Scientist: The target is a phasin family protein from a Desulfobacteraceae bacterium, with this sequence: MEPTQMAKQMIDFQKTAFNNGFSTLTLIQDQTETMFTSFMAQFPWVTDDGKKQINDAFTLTKKATEEFKKAIDEGYNRFETVFDAK

The starting design is a 68-residue minibinder: SDLKKEIADFKKELKDLKDRAYDEIDRKLDNFEKDFPGNDEAREIVRIAKAIIDKTKQIQDDILDSLP

A model of the two together, with the target as the first chain:
């Protein structure tokens, strides 16, 4: 087996494992946010503005997660292209 | 090798971007707490929200560290 073909296969395997793990991370984020919303019901003094401030932090976390996935996907594509471009 | 260096540079760049994003998120949670000075419940809300978000960051850090 050529070293370049072996490296490509290792990168493809890691990309697949990452995509599966990312799906799990996304499910955990959604479930945890739902649980936190229920937790917030214990504090009726929190205004809609206050709830929005907290929800904005979770929205930014989801954005950071999506940007993280995008960066990893781009990295895998970049390294596959290096091997394919020879 | 050049490939090894490119992967290390990529991991460092992504780590730095992530740290800045999570620093901004922490500041937004701190702002909520500051709007309710002396409120133990507001402090607890922020503590728990930070714990949830820190776990997400830790999972992302572990994924990044697992890359070759």
């Amino acid at each position: 087996m050529e070293p370049t073909q072996m490296a490509k296969q290792m990168i493809d395997f890691q990309k697949t494992a990452f995509n599966n793990g990312f799906s799990t991370l996304t499910l955990i984020q959604d479930q945890t946010e739902t649980m936190f919303t229920s937790f917030m019901a214990q504090f009726p003094w929190v205004t809609d503005d206050g709830k929005k401030q907290i929800n904005d932090a979770f929205t930014l976390t989801k954005k950071a997660t999506e940007e993280f996935k995008k960066a990893i996907d781009e990295g895998y594509n970049r390294f596959e292209t290096v091997f394919d471009a020879k | 090798s050049d490939l090894k260096k490119e992967i290390a540079d990529f991991k460092k760049e992504l780590k730095d971007l992530k740290d800045r994003a999570y620093d901004e998120i922490d500041r937004k949670l701190d702002n909520f707490e500051k709007d309710f000075p002396g409120n133990d419940e507001a402090r607890e809300i922020v503590r728990i929200a930070k714990a949830i978000i820190d776990k997400t960051k830790q999972i992302q850090d572990d994924i990044l560290d697992s890359l070759p």

Where does it sit?

Colleague: Its two helices lie along a mostly helical stretch of the target, rich in aromatic and aliphatic side chains, with loop residues including Phe43 and Trp45 at one end. All structures and binding outcomes here are a model's predictions, not measurements.

Scientist: What does N39Y do, in the loop between the binder's helices?

Colleague: It brings a large predicted loss. Asn39 rests against target Trp45, whereas tyrosine finds no lasting partner, and binder Glu41 loses its hydrogen bond to that tryptophan. The loop may depend on asparagine's compact, polar shape.

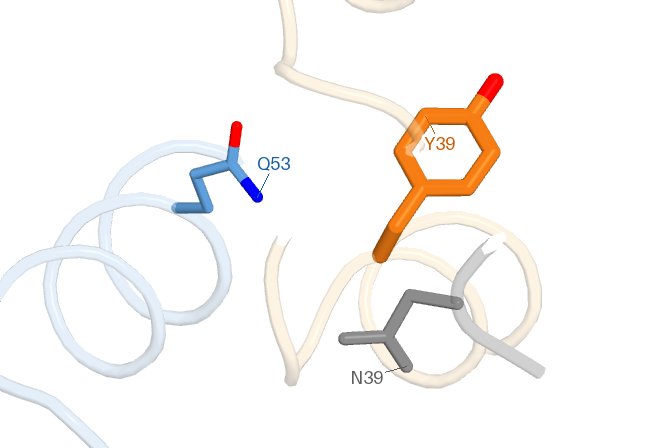
N39Y near target Gln53, with the old binder laid onto the new pose, the old side chain gray, the new orange and the target blue. The close-ups each come from a single predicted structure, whose polar contacts are dashed; only those that persist from model to model count as bonds in the text.

Scientist: And E24R in the first helix with A42L in the second?

Colleague: That variant is much less likely to bind, by the model. Neither position engages the target much, before or after. Elsewhere some contacts form, but binder Asp35 loses its hydrogen bond to target Gln53 and binder Phe36 leaves target Trp45, suggesting an indirect disturbance.

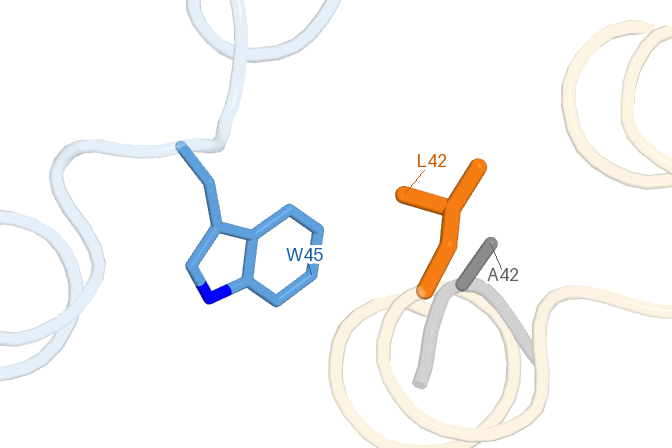
A42L beside target Trp45.

Scientist: How about L14Q with E41Q?

Colleague: The prediction hardly moves, so the starting design stays. Gln14 gives up leucine's packing against target Phe68 and Ile72 and only grazes Ala71. Gln41 keeps glutamate's contacts, including the hydrogen bond to target Trp45, so the charge seems dispensable.

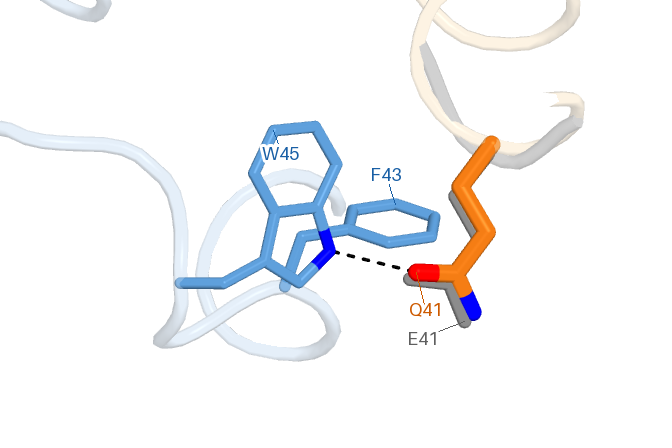
E41Q with target Phe43 and Trp45.

Scientist: What happens with N39V?

Colleague: A large predicted loss. The model cannot place this binder with confidence, so there are no new contacts to interpret. Valine, like tyrosine, may be a poor substitute for asparagine, which readily adopts the backbone shapes of turns.

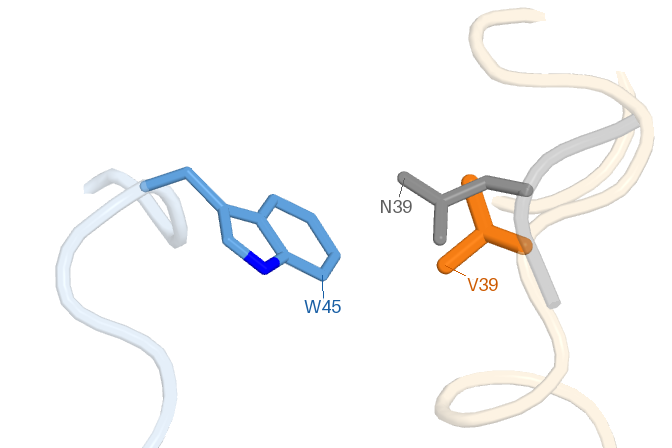
N39V beside target Trp45, with the variant laid onto the earlier pose.

Scientist: And F32S together with I45F?

Colleague: By the model, binding becomes far less likely. Binder Phe32 spans target Val46, Gly50, Gln53 and Ile54, while serine reaches only Gln53. Phe45 meets additional hydrophobic target residues but loses Ile54, and the binder's loop comes off target Trp45. Either mutation could be responsible.

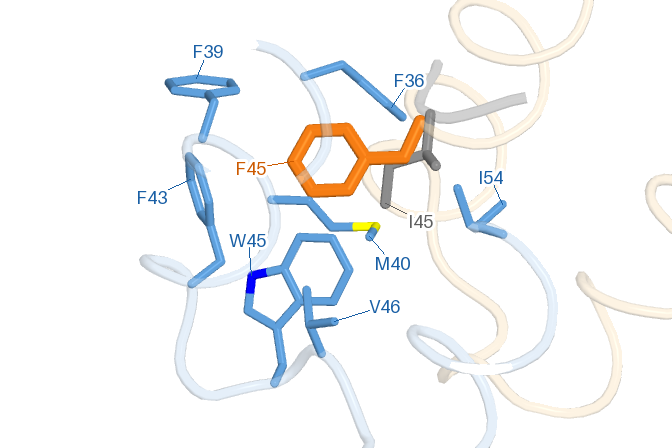
I45F among target Phe36, Phe39, Met40, Phe43, Trp45, Val46 and Ile54.

Scientist: What about E6G and F32N, both in the first helix?

Colleague: The predicted loss is large, and no reliable pose emerges. Glu6 only brushes target Arg78 and Phe79, but glycine can destabilize a helix. Asparagine lacks the ring that covers target Val46 and Ile54. Both effects are plausible.

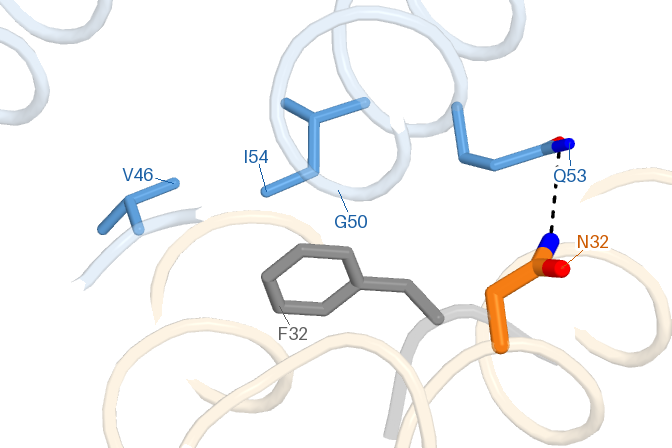
F32N with target Val46, Gly50, Gln53 and Ile54.

Scientist: How does I52E fare, in the second helix?

Colleague: About level, and it isn't kept. Isoleucine touches target Thr32, Phe36 and Phe58, while glutamate retains only Thr32. The contacts don't explain why trading that hydrophobic packing for a charge costs so little.

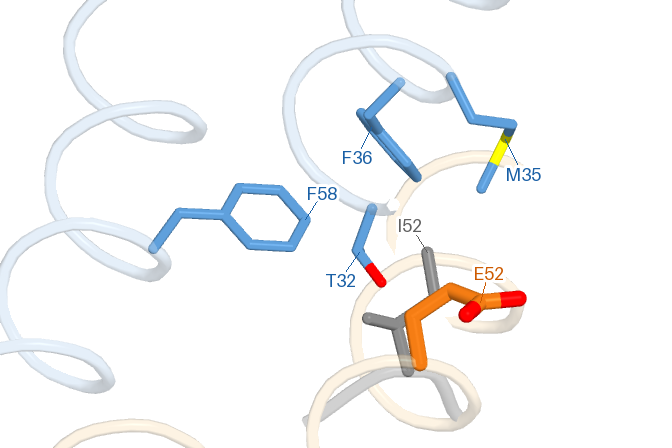
I52E near target Thr32, Met35, Phe36 and Phe58.

Scientist: And I45A alone?

Colleague: It makes binding much less likely in the model. Ile45 fits among target Met40, Phe43, Trp45 and Ile54. Alanine keeps only Met40 of these and picks up target Phe36. A methyl group probably leaves this hydrophobic cluster underfilled.

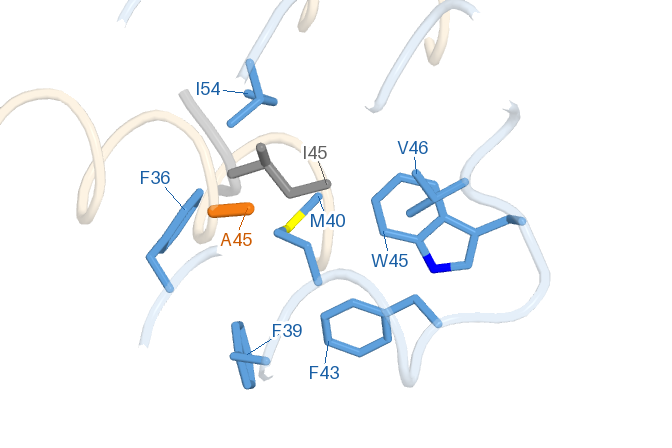
I45A amid target residues including Met40, Phe43, Trp45 and Ile54.

Scientist: What comes of L14W with F32I?

Colleague: A steep predicted loss. Trp14 leaves leucine's place against target Phe68, Ala71 and Ile72, merely skimming Glu67. Ile32 holds target Gln53 and Ile54 but loses Val46 and Gly50. Both replacements are hydrophobic, so shape seems to matter at one position or both.

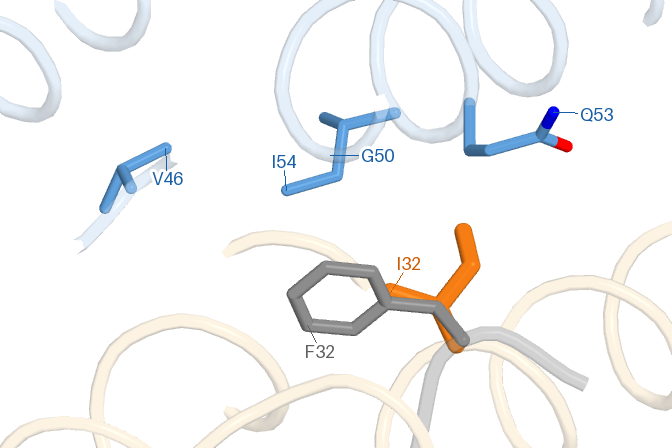
F32I against target Val46, Gly50, Gln53 and Ile54.

Scientist: And N31W, in the first helix?

Colleague: No real predicted change, so Asn31 stays. Either side chain just grazes target Gln53, and the large ring apparently finds nothing to bury itself against.

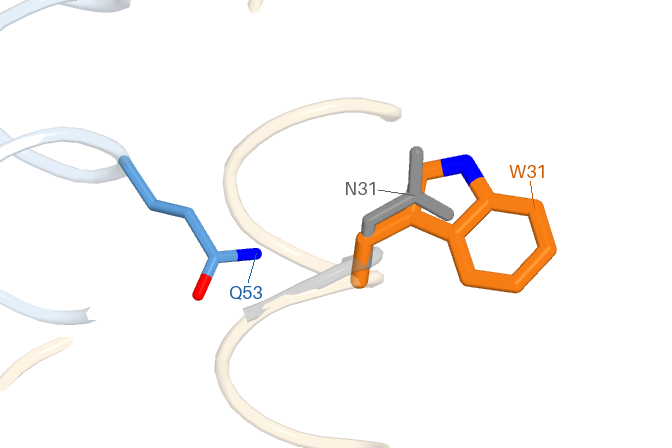
N31W beside target Gln53.

Scientist: What does T56V do, in the second helix?

Colleague: It gives a predicted gain, and this variant becomes the working design. Valine keeps threonine's contacts with target Gln29 and Thr61 and adds Leu25. Swapping a hydroxyl for a methyl preserves the shape and probably suits that leucine better.

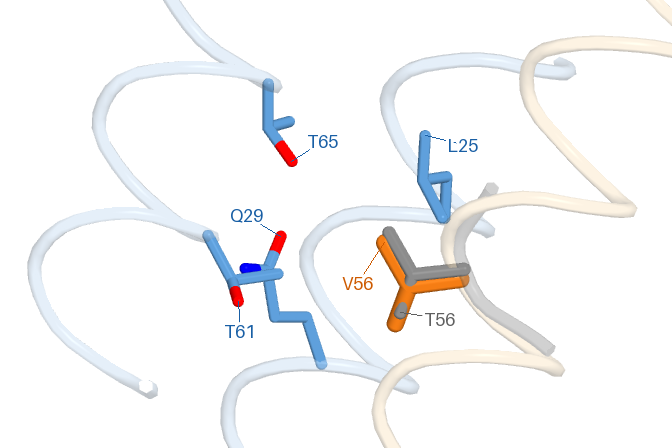
T56V among target Leu25, Gln29, Thr61 and Thr65.

Scientist: With Val56 in place, what about L14F and P68E?

Colleague: The pair is far less likely to bind, by the model. Phe14 touches target Phe68 and Ala71 but misses Ile72, and binder Lys18 loses target Phe68. At the binder's tip, glutamate only brushes target Gln14, where proline sits against it. Their contributions can't be separated.

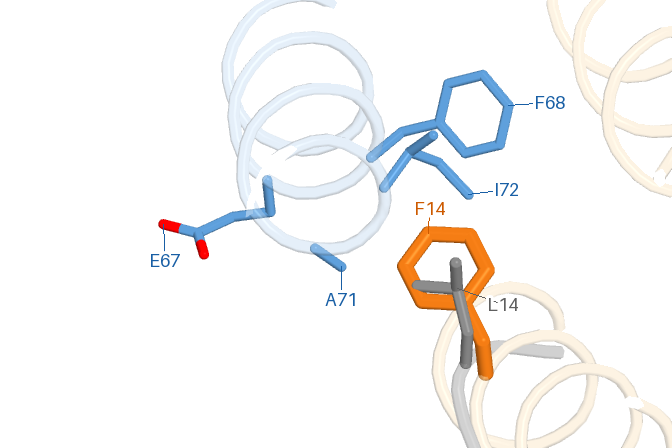
L14F near target Glu67, Phe68, Ala71 and Ile72.

Scientist: And K28I, in the first helix?

Colleague: It is predicted to match the working design and isn't carried forward. Lysine lies against target Leu60 and isoleucine against target Gln53, apparently an even trade.

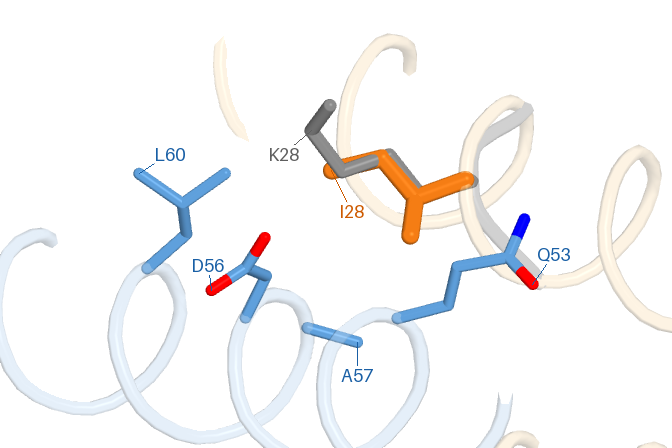
K28I with target Gln53, Asp56, Ala57 and Leu60.

Scientist: How does F32W compare?

Colleague: Essentially a tie, so Phe32 remains. Tryptophan keeps target Gln53 and Ile54 and hydrogen bonds to the backbone of Gly50. That may offset losing target Val46, the bond from binder Asp35 to target Gln53, and binder Ile45's contact with target Ile54.

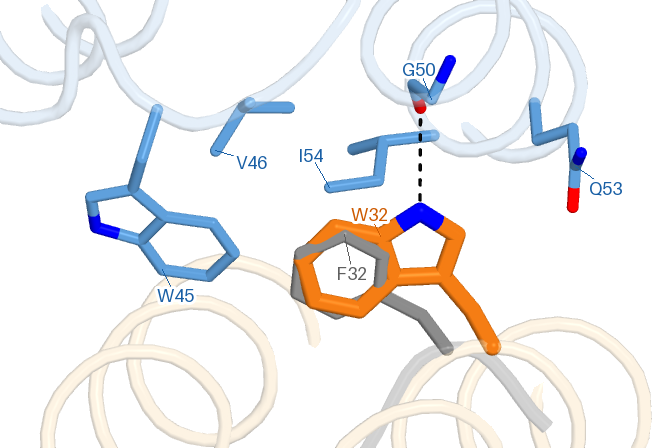
F32W with target Trp45, Val46, Gly50, Gln53 and Ile54.

Scientist: What about L67I with P68N, in the binder's tail?

Colleague: The model finds this variant more likely to bind, and both mutations join the working design. Ile67 touches target Ile72 as leucine does, while Asn68 has less contact with target Gln14 than proline. That doesn't explain the gain, and neither mutation can be credited alone.

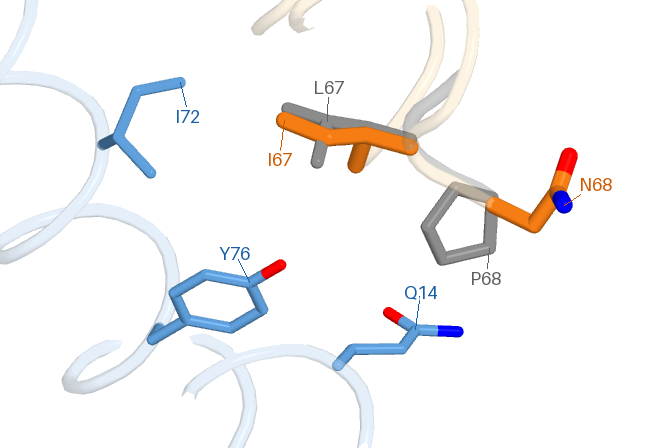
L67I and P68N near target Gln14, Ile72 and Tyr76.

Scientist: And the binder's F36Y with E41D?

Colleague: The prediction is about unchanged, so neither is kept. In the loop, Tyr36 stays on target Trp45 and adds hydrogen bonds to Thr47. The shorter Asp41 still touches target Phe43 and Trp45 but loses the hydrogen bond to the latter. The effects may cancel.

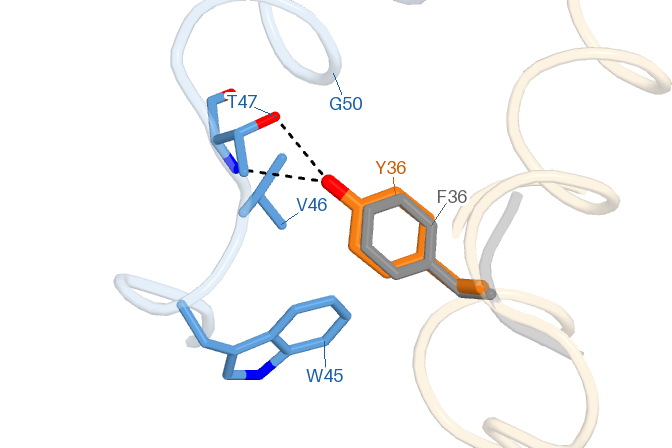
F36Y beside target Trp45, Val46, Thr47 and Gly50.

Scientist: Which design comes out best overall?

Colleague: The one carrying T56V, L67I and P68N, a predicted gain over the start with a confidently modelled interface: SDLKKEIADFKKELKDLKDRAYDEIDRKLDNFEKDFPGNDEAREIVRIAKAIIDKVKQIQDDILDSIN

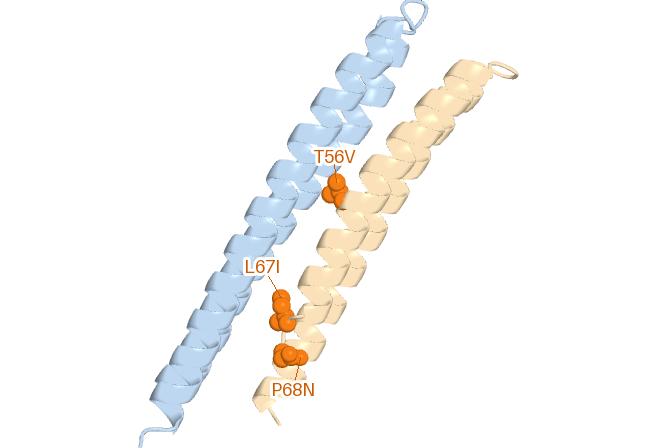
The final complex, with the target pale blue, the binder pale orange and the side chains changed by T56V, L67I and P68N as orange spheres.

Scientist: So what does this target want from a binder?

Colleague: The predictions favor a long hydrophobic face with closely fitted side chains. At one end, binder Phe10, Leu14 and Ile67 cover the patch around target Ile72. In the middle, valine is preferred over threonine at binder position 56, beside target Leu25. At the other end, the model favors isoleucine at binder position 45, an aromatic ring at 32, and asparagine at 39 against target Trp45.

The clearest things to avoid are tyrosine or valine at binder position 39 and alanine at 45. Smaller residues at 32 and aromatics at 14 or 45 also accompany large predicted losses, though only in paired mutations. Binder positions 28, 31, 36, 41 and 52 tolerate the replacements tried, and extra hydrogen bonds are no guarantee of a predicted gain.